Scientist: How does a nanobody grip a site made mostly of loops, where greasy side chains lie among charged groups and exposed backbone? The target is a phosphatidylethanolamine-binding protein from Oxyuridae.

Target sequence: MSVAASFEIHRITPEIVPIAPIKLLTVTFDNNVQVFRGNLLSPAVVKNKPTVTWDIDYDSYYTLIMIDPDVPSKANPEFRETLHWLVINIPIDEVSKGDLIADFLPSNPSPKTGLHRYVFLLYKQKRKLSNIQPISFEERKCWHAARFAGQNGLGNPIAGNFYQVLL

Starting nanobody: QVQLQESGGGLVQAGGSLRLSCAVSGITVSSYQMYWYRQAPGKQRELVAIISRNGLIYYADSAKGRFTISRDNTKNTVYLQMDNLKPEDTAVYYCNALDPADEYWGQGTQVTVSS

Co-folded model of the target and the binder:
Amino acid sequence: MSVAASFEIHRITPEIVPIAPIKLLTVTFDNNVQVFRGNLLSPAVVKNKPTVTWDIDYDSYYTLIMIDPDVPSKANPEFRETLHWLVINIPIDEVSKGDLIADFLPSNPSPKTGLHRYVFLLYKQKRKLSNIQPISFEERKCWHAARFAGQNGLGNPIAGNFYQVLL
Amino acid sequence: QVQLQESGGGLVQAGGSLRLSCAVSGITVSSYQMYWYRQAPGKQRELVAIISRNGLIYYADSAKGRFTISRDNTKNTVYLQMDNLKPEDTAVYYCNALDPADEYWGQGTQVTVSS
Repeated sequence: MSVAASFEIHRITPEIVPIAPIKLLTVTFDNNVQVFRGNLLSPAVVKNKPTVTWDIDYDSYYTLIMIDPDVPSKANPEFRETLHWLVINIPIDEVSKGDLIADFLPSNPSPKTGLHRYVFLLYKQKRKLSNIQPISFEERKCWHAARFAGQNGLGNPIAGNFYQVLL
Repeated sequence: QVQLQESGGGLVQAGGSLRLSCAVSGITVSSYQMYWYRQAPGKQRELVAIISRNGLIYYADSAKGRFTISRDNTKNTVYLQMDNLKPEDTAVYYCNALDPADEYWGQGTQVTVSS
């Protein structure tokens, strides 16, 4: 099954991400734990920043976004979305060389809020982005990946993945 | 050849019980994240339950307290015990096996709950 079909079955598309990515984004946490289209992981497994890679075009910059749309919960997502990671102007697939707008925020859902989806989205930029300031912790709430992409001309995500955590 | 074969569906009155089975060949169920999904006529397929490779379990809100997912590694089979069934549980139920490289689906089993 394609990553796009997985986004649809898990209702990430069209509700959160209007057009699903076609390619699978490679996301690997400590101890070689891979993310694969909605697998259920524990908070301990996903506490540290993952390694993220993808198929690149030379001479292109990329934007990586990670969100939790299920805030405070999937059943009652009143504060959708929380921004967990945002890096722009990534050369090739070297995330550490991009411009850090919001550093990786580990999964820390409140107890008894149920299942949370943690969604990674990769965009190919048309040009280098400028005048985007780092985002404070308070600004991460009620954040909208689709709005950010539209405001910056990013188009649709070209790759994506997600995992789920139950707390 | 990998095959996932669901069974145990049928017609049951509201308040009744059914046990669905997903018999698996060609792969080892304990090496895969196993899912139950369902699809009612005219609706999108929805998640019902998950059992991870390491034994983590999730139930959708519609299933909590009524459904139990389990795995029997000696029979290479995943189960969904469904108790206190309601007409809104009427759907085709699908078994799904997922790992980093591969994904497999069964053909589904019909569950019909009459009032």

Colleague: It has to cover nonpolar surface while leaving polar groups with partners. Every structure and binding effect here is computed, not measured. Numbering is sequential along each chain, with no antibody scheme.

Scientist: What does I50L+L98N do, in CDR2 and CDR3?

Colleague: The predicted effect is negative, and no reliable pose emerges. Binder I50 only grazes target Q164, but L98 rests against target F36 and R37. A polar amide may suit that aromatic ring poorly, though the edits aren't separated. The starting design remains the parent, the best so far.

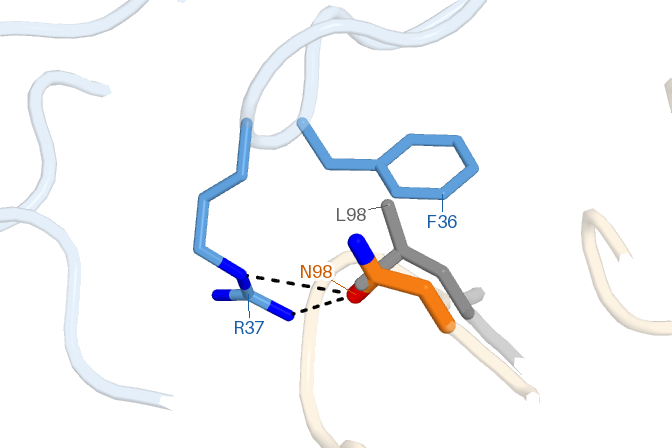
L98N beside target F36 and R37, with the old side chain gray, the new one orange and target residues blue. Here and below, any dashes link polar atoms that lie close in one sampled model; the text goes by what most predictions agree on, which may be fewer bonds.

Scientist: And G55R+A101E+E103D?

Colleague: Predicted binding is much stronger, and this becomes the parent. In CDR3, the shorter D103 keeps the contact with target M1 and adds a hydrogen bond to its backbone. E101 brushes target R37, while R55 in CDR2 finds no steady partner. Better placed acids near that arginine may help, but no edit earns the credit alone.

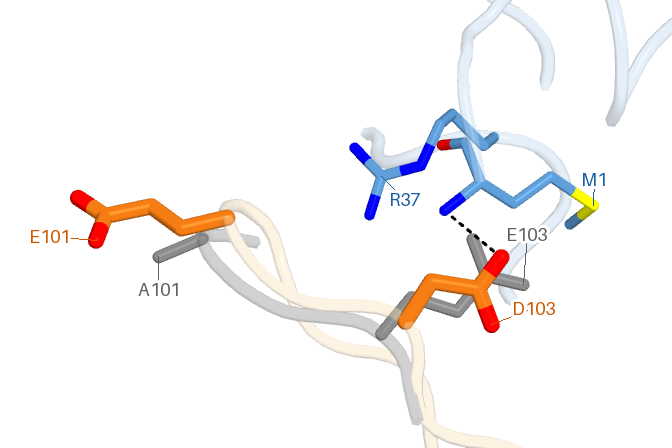
E103D and A101E with target M1 and R37.

Scientist: What about N54E+D99G?

Colleague: It is predicted to improve binding, so both edits carry forward. E54 just reaches target L40, and G99 retains the backbone hydrogen bond to target R37, which needs no side chain. Framework R45 gains a bond to target R11, while binder Y37, P100 and W105 lose contacts with target H10, Q34 and I9, respectively. Glycine may let CDR3 settle differently, but the contacts don't clearly explain the gain.

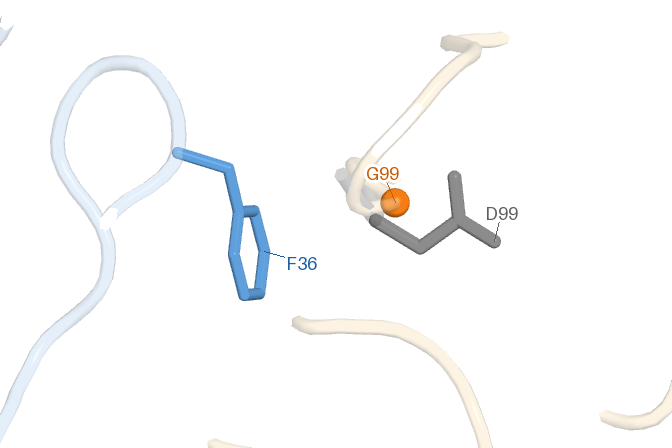
D99G near target F36.

Scientist: How does Y35S+L56I compare?

Colleague: It scores about level with the parent, which stays. Binder Y35 in CDR1 has only glancing contacts, and serine has no steady ones. L56 in CDR2 lies across target L40, L41 and S42, whereas isoleucine keeps just L40. Gains elsewhere, including a salt bridge from binder D103 to target R37, may offset the losses.

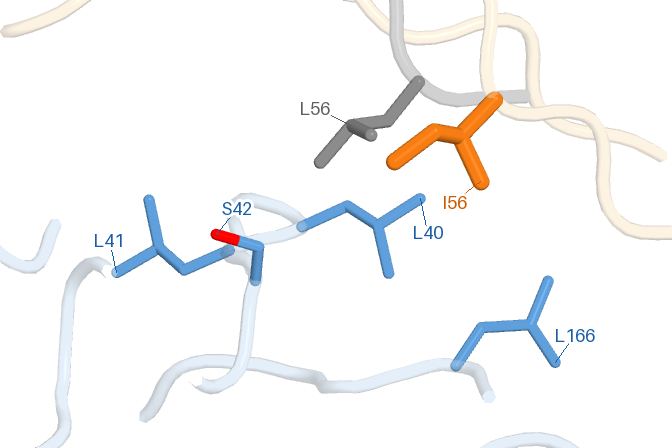
L56I with target L40, L41, S42 and L166.

Scientist: Within CDR3, what does L98V+P100R give?

Colleague: The pair is predicted to be harmful and is dropped. The smaller V98 keeps target R37 but loses F36. R100 reaches target L24, Q34 and F36 and hydrogen-bonds to T26, yet gives up proline's backbone bond to R37. I infer that the wider reach doesn't repay those losses.

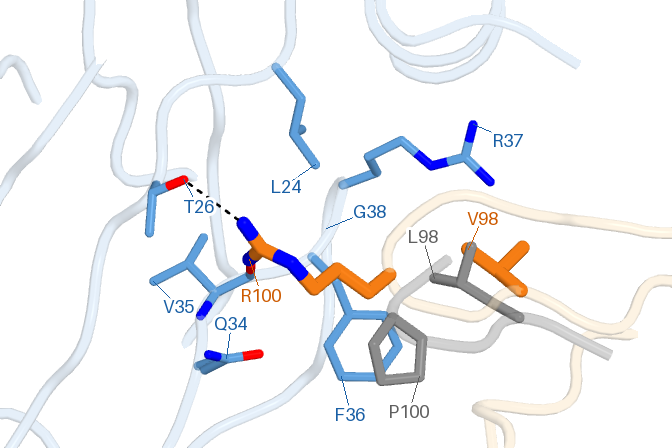
P100R and L98V around target L24, T26, F36 and R37.

Scientist: And I50V+P100V?

Colleague: It scores far below the parent. Binder V50 still grazes target L40, though no longer Q164. V100 keeps proline's contacts and adds target Q34, while framework R45 loses its bond to target R11. Such small changes don't account for so large a drop.

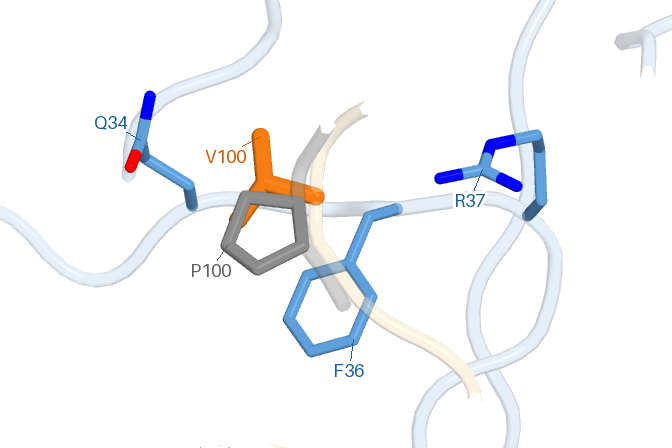
P100V with target Q34, F36 and R37.

Scientist: What happens with R53L+P100M?

Colleague: It is predicted to be harmless, without displacing the parent. In CDR2, L53 makes less contact with target F36 than arginine does. M100 preserves both the contact with F36 and the backbone bond to target R37, so proline's ring seems dispensable.

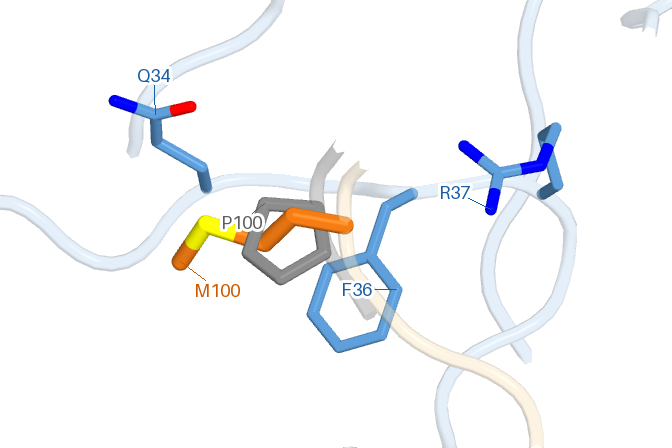
P100M with target Q34, F36 and R37.

Scientist: What about R53K+I57G+G99S?

Colleague: Predicted binding is much weaker. Binder K53 leaves target F36, and G57 loses light contacts with target L40 and L166. S99 keeps its bond to target R37, but binder Q33 and R45 lose theirs to target G38 and R11. Glycine might loosen CDR2, or serine might constrain CDR3.

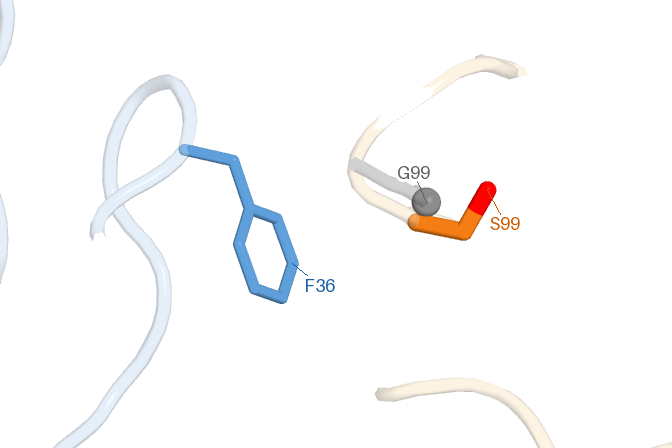
G99S near target F36.

Scientist: And Y35E+L98I?

Colleague: The predicted effect is positive, making this the parent. Binder E35 only skims target G38, and I98 holds target F36 while releasing R37. Meanwhile binder I50 settles against target L40, and framework W105 regains target I9. Closer nonpolar packing could explain the gain, though neither edit is isolated.

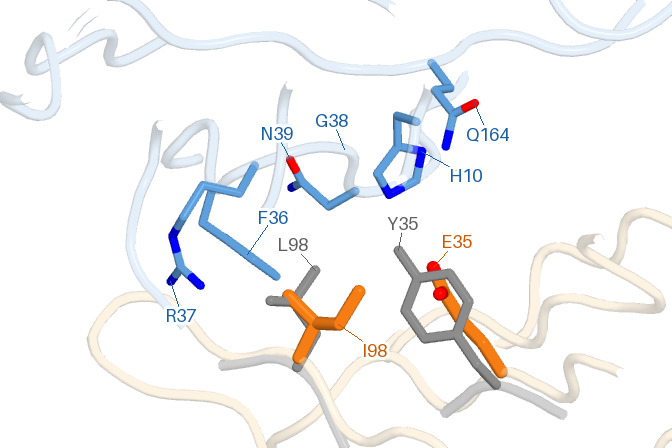
L98I and Y35E among target H10, F36, R37, G38, N39 and Q164.

Scientist: In CDR2, how does R53E+Y58L fare?

Colleague: It is predicted to impair binding severely. Binder E53 has little contact with target F36, and L58 keeps target L115 but loses L166. Tyrosine's broad ring probably spans those leucines better. Despite some gains elsewhere, binder Q33 loses its bond to target G38, and W105 leaves target I9.

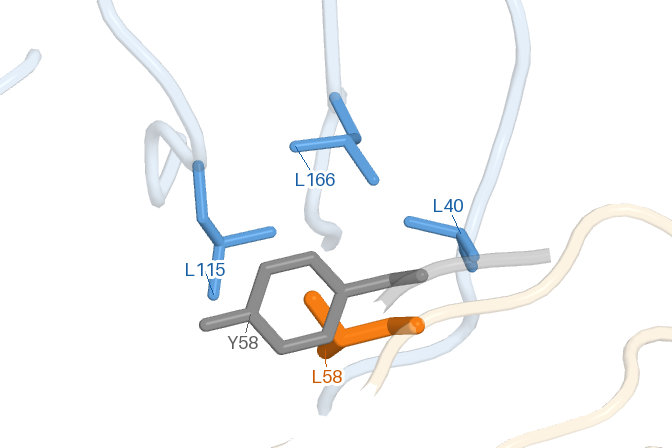
Y58L with target L40, L115 and L166.

Scientist: What does Q33Y+R53Y do?

Colleague: It scores far below the parent, with no dependable pose. In CDR1, Q33 hydrogen-bonds to the backbone of target G38 and L40 and lies against N39. Tyrosine probably can't reproduce the amide's bonding, and another ring at binder position 53 might crowd target F36.

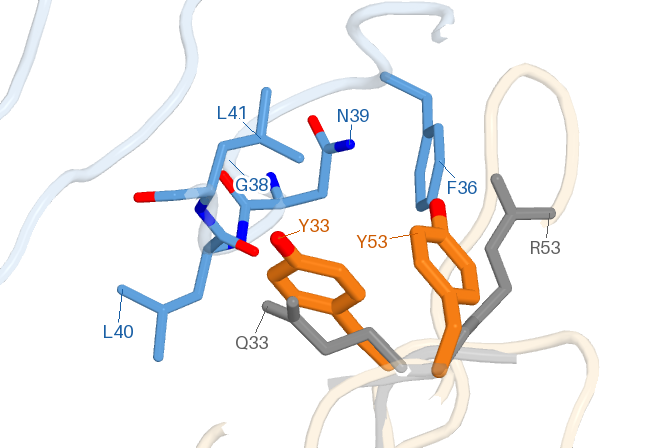
Q33Y and R53Y laid onto the parent's pose, with target F36, G38, N39, L40 and L41.

Scientist: And Q33Y+I57M+Y58M?

Colleague: The predicted effect is strongly negative, and the pose is uncertain. The binder again gives up the Q33 amide, along with the Y58 ring on target L115 and L166 and the light contacts of I57. Q33Y is the shared suspect, but it never appears alone.

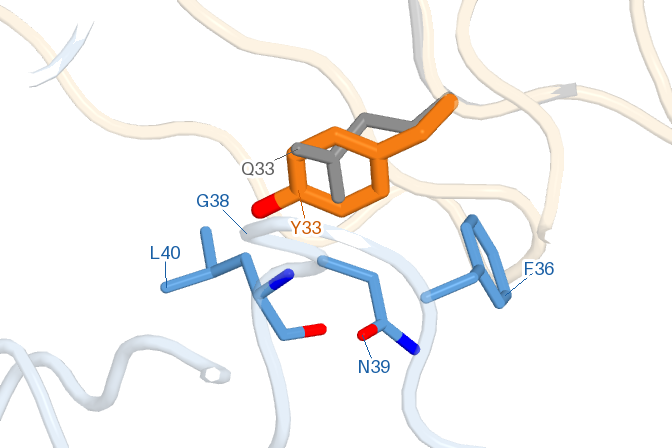
Q33Y laid onto the parent's pose, with target F36, G38, N39 and L40.

Scientist: What about E35R+I57Y+D103Y?

Colleague: Predicted binding is far weaker, without a trustworthy pose. In the parent, D103 bonds to the backbone of target M1 and forms a salt bridge with target R37. Tyrosine removes that charge, while binder R35 reverses another and Y57 adds bulk near target L40. Any of these could contribute.

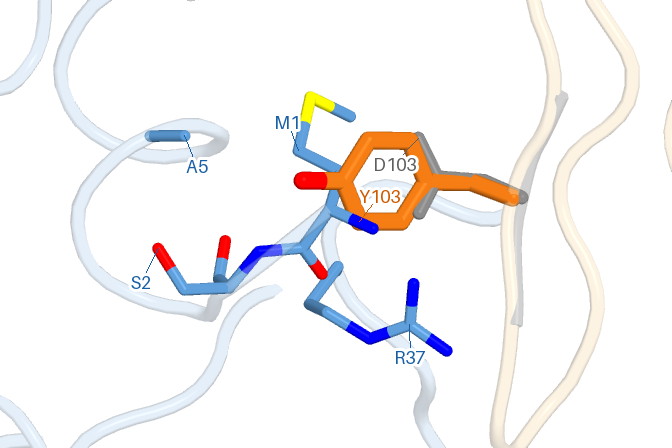
D103Y laid onto the parent's pose, with target M1, S2, A5 and R37.

Scientist: How does Q33E+D103E do?

Colleague: It is predicted to be very harmful, and no pose is convincing. Although similar in shape to glutamine, charged E33 cannot donate a hydrogen bond to the target backbone. Binder E103 may fit less well than aspartate, but the starting design has a pose with it, so I suspect Q33E more.

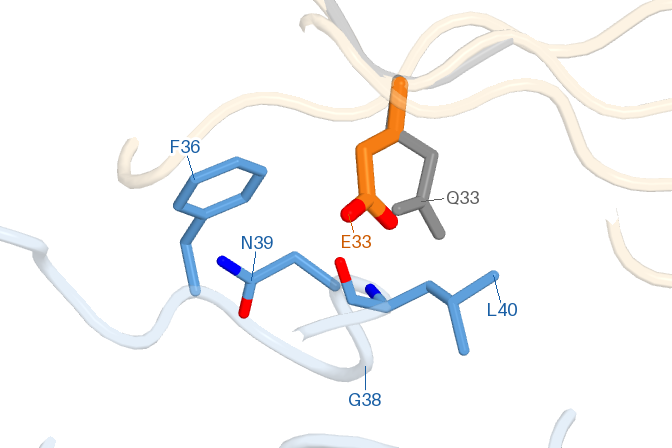
Q33E laid onto the parent's pose, with target F36, G38, N39 and L40.

Scientist: And S52H+P100T?

Colleague: It scores far below the parent, and its placement is unresolved. Binder S52 grazes target L40, where histidine may not fit. T100 would bring a branched, polar side chain to target F36. Both explanations remain guesses.

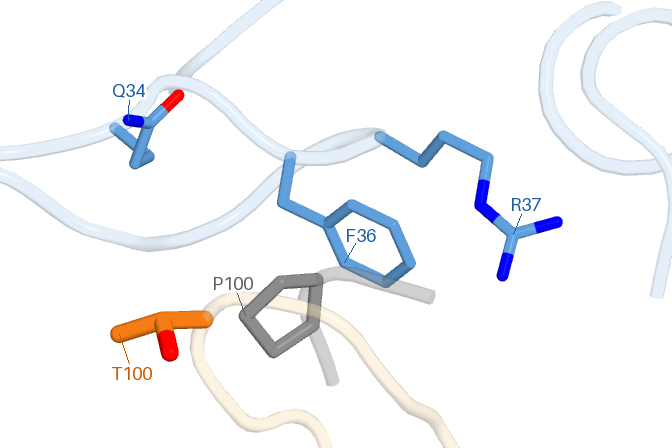
P100T with target Q34, F36 and R37.

Scientist: What does R53K+P100L give?

Colleague: Predicted binding is essentially unchanged, and the parent stays. Binder K53 lies against target F36 this time. L100 keeps F36 and the backbone bond to target R37, and adds Q34. That points toward I57G or G99S in the earlier trial with R53K, although the parent differs.

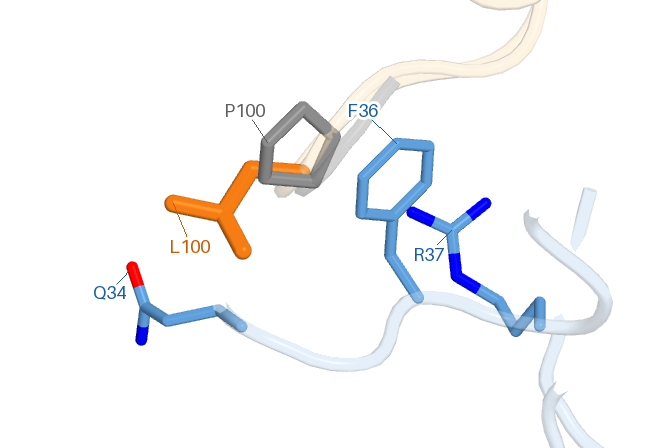
P100L with target Q34, F36 and R37.

Scientist: And S52W+Y58E+G99Y?

Colleague: It is predicted to impair binding greatly, leaving no credible pose. Binder E58 would put a charge against target L115 and L166, while W52 and Y99 put large rings where small residues meet target L40 and R37. Mismatched polarity and crowding are both plausible.

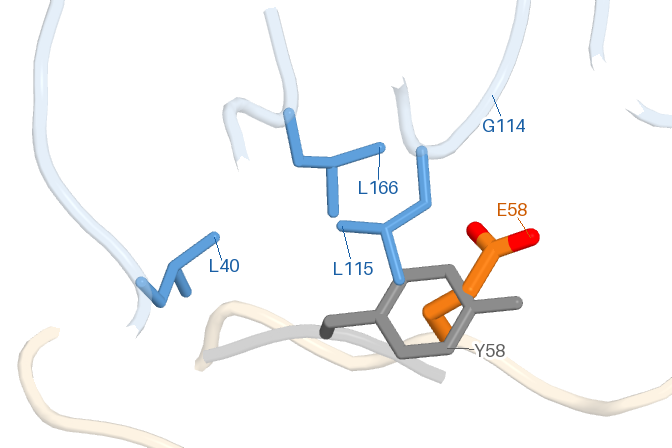
Y58E with target L40, G114, L115 and L166.

Scientist: Which design is best overall?

Colleague: The one carrying Y35E+N54E+G55R+L98I+D99G+A101E+E103D. It scores far above the start, with a confidently modelled interface.

Final nanobody: QVQLQESGGGLVQAGGSLRLSCAVSGITVSSYQMEWYRQAPGKQRELVAIISRERLIYYADSAKGRFTISRDNTKNTVYLQMDNLKPEDTAVYYCNAIGPEDDYWGQGTQVTVSS

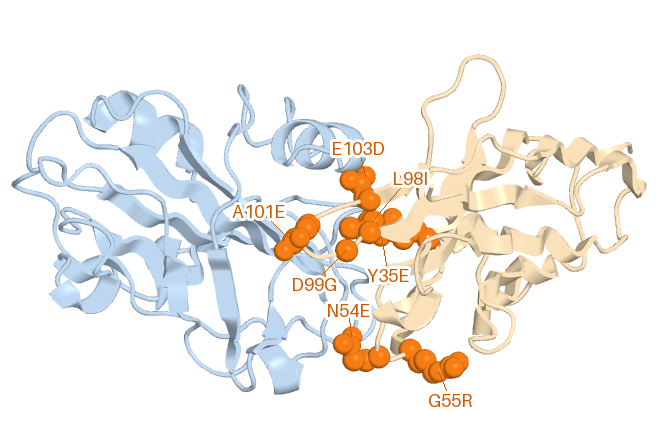
The final complex, with the target pale blue, the binder pale orange and side chains that differ from the start as orange spheres.

Scientist: So what does this target want from a binder?

Colleague: The predictions favor an amide at binder position 33 for the backbone of target G38 and L40, and a short acid at 103 for target M1 and R37. Binder G99 and P100 bond to R37 through their backbone, and framework Q44 bonds to target R11.

They also favor nonpolar cover: isoleucine at binder position 98 on target F36, binder I50 and L56 on target L40, binder Y58 across target L115 and L166, and binder W105 on target I9. Position 100 accepts proline, methionine or leucine, and 53 accepts arginine, lysine or leucine in the pairs tried.

They disfavor replacing binder Q33 or Y58, a polar or smaller side chain at 98, and bulk at 52 or 99. Every trial combines edits, so these single-position preferences are inferences.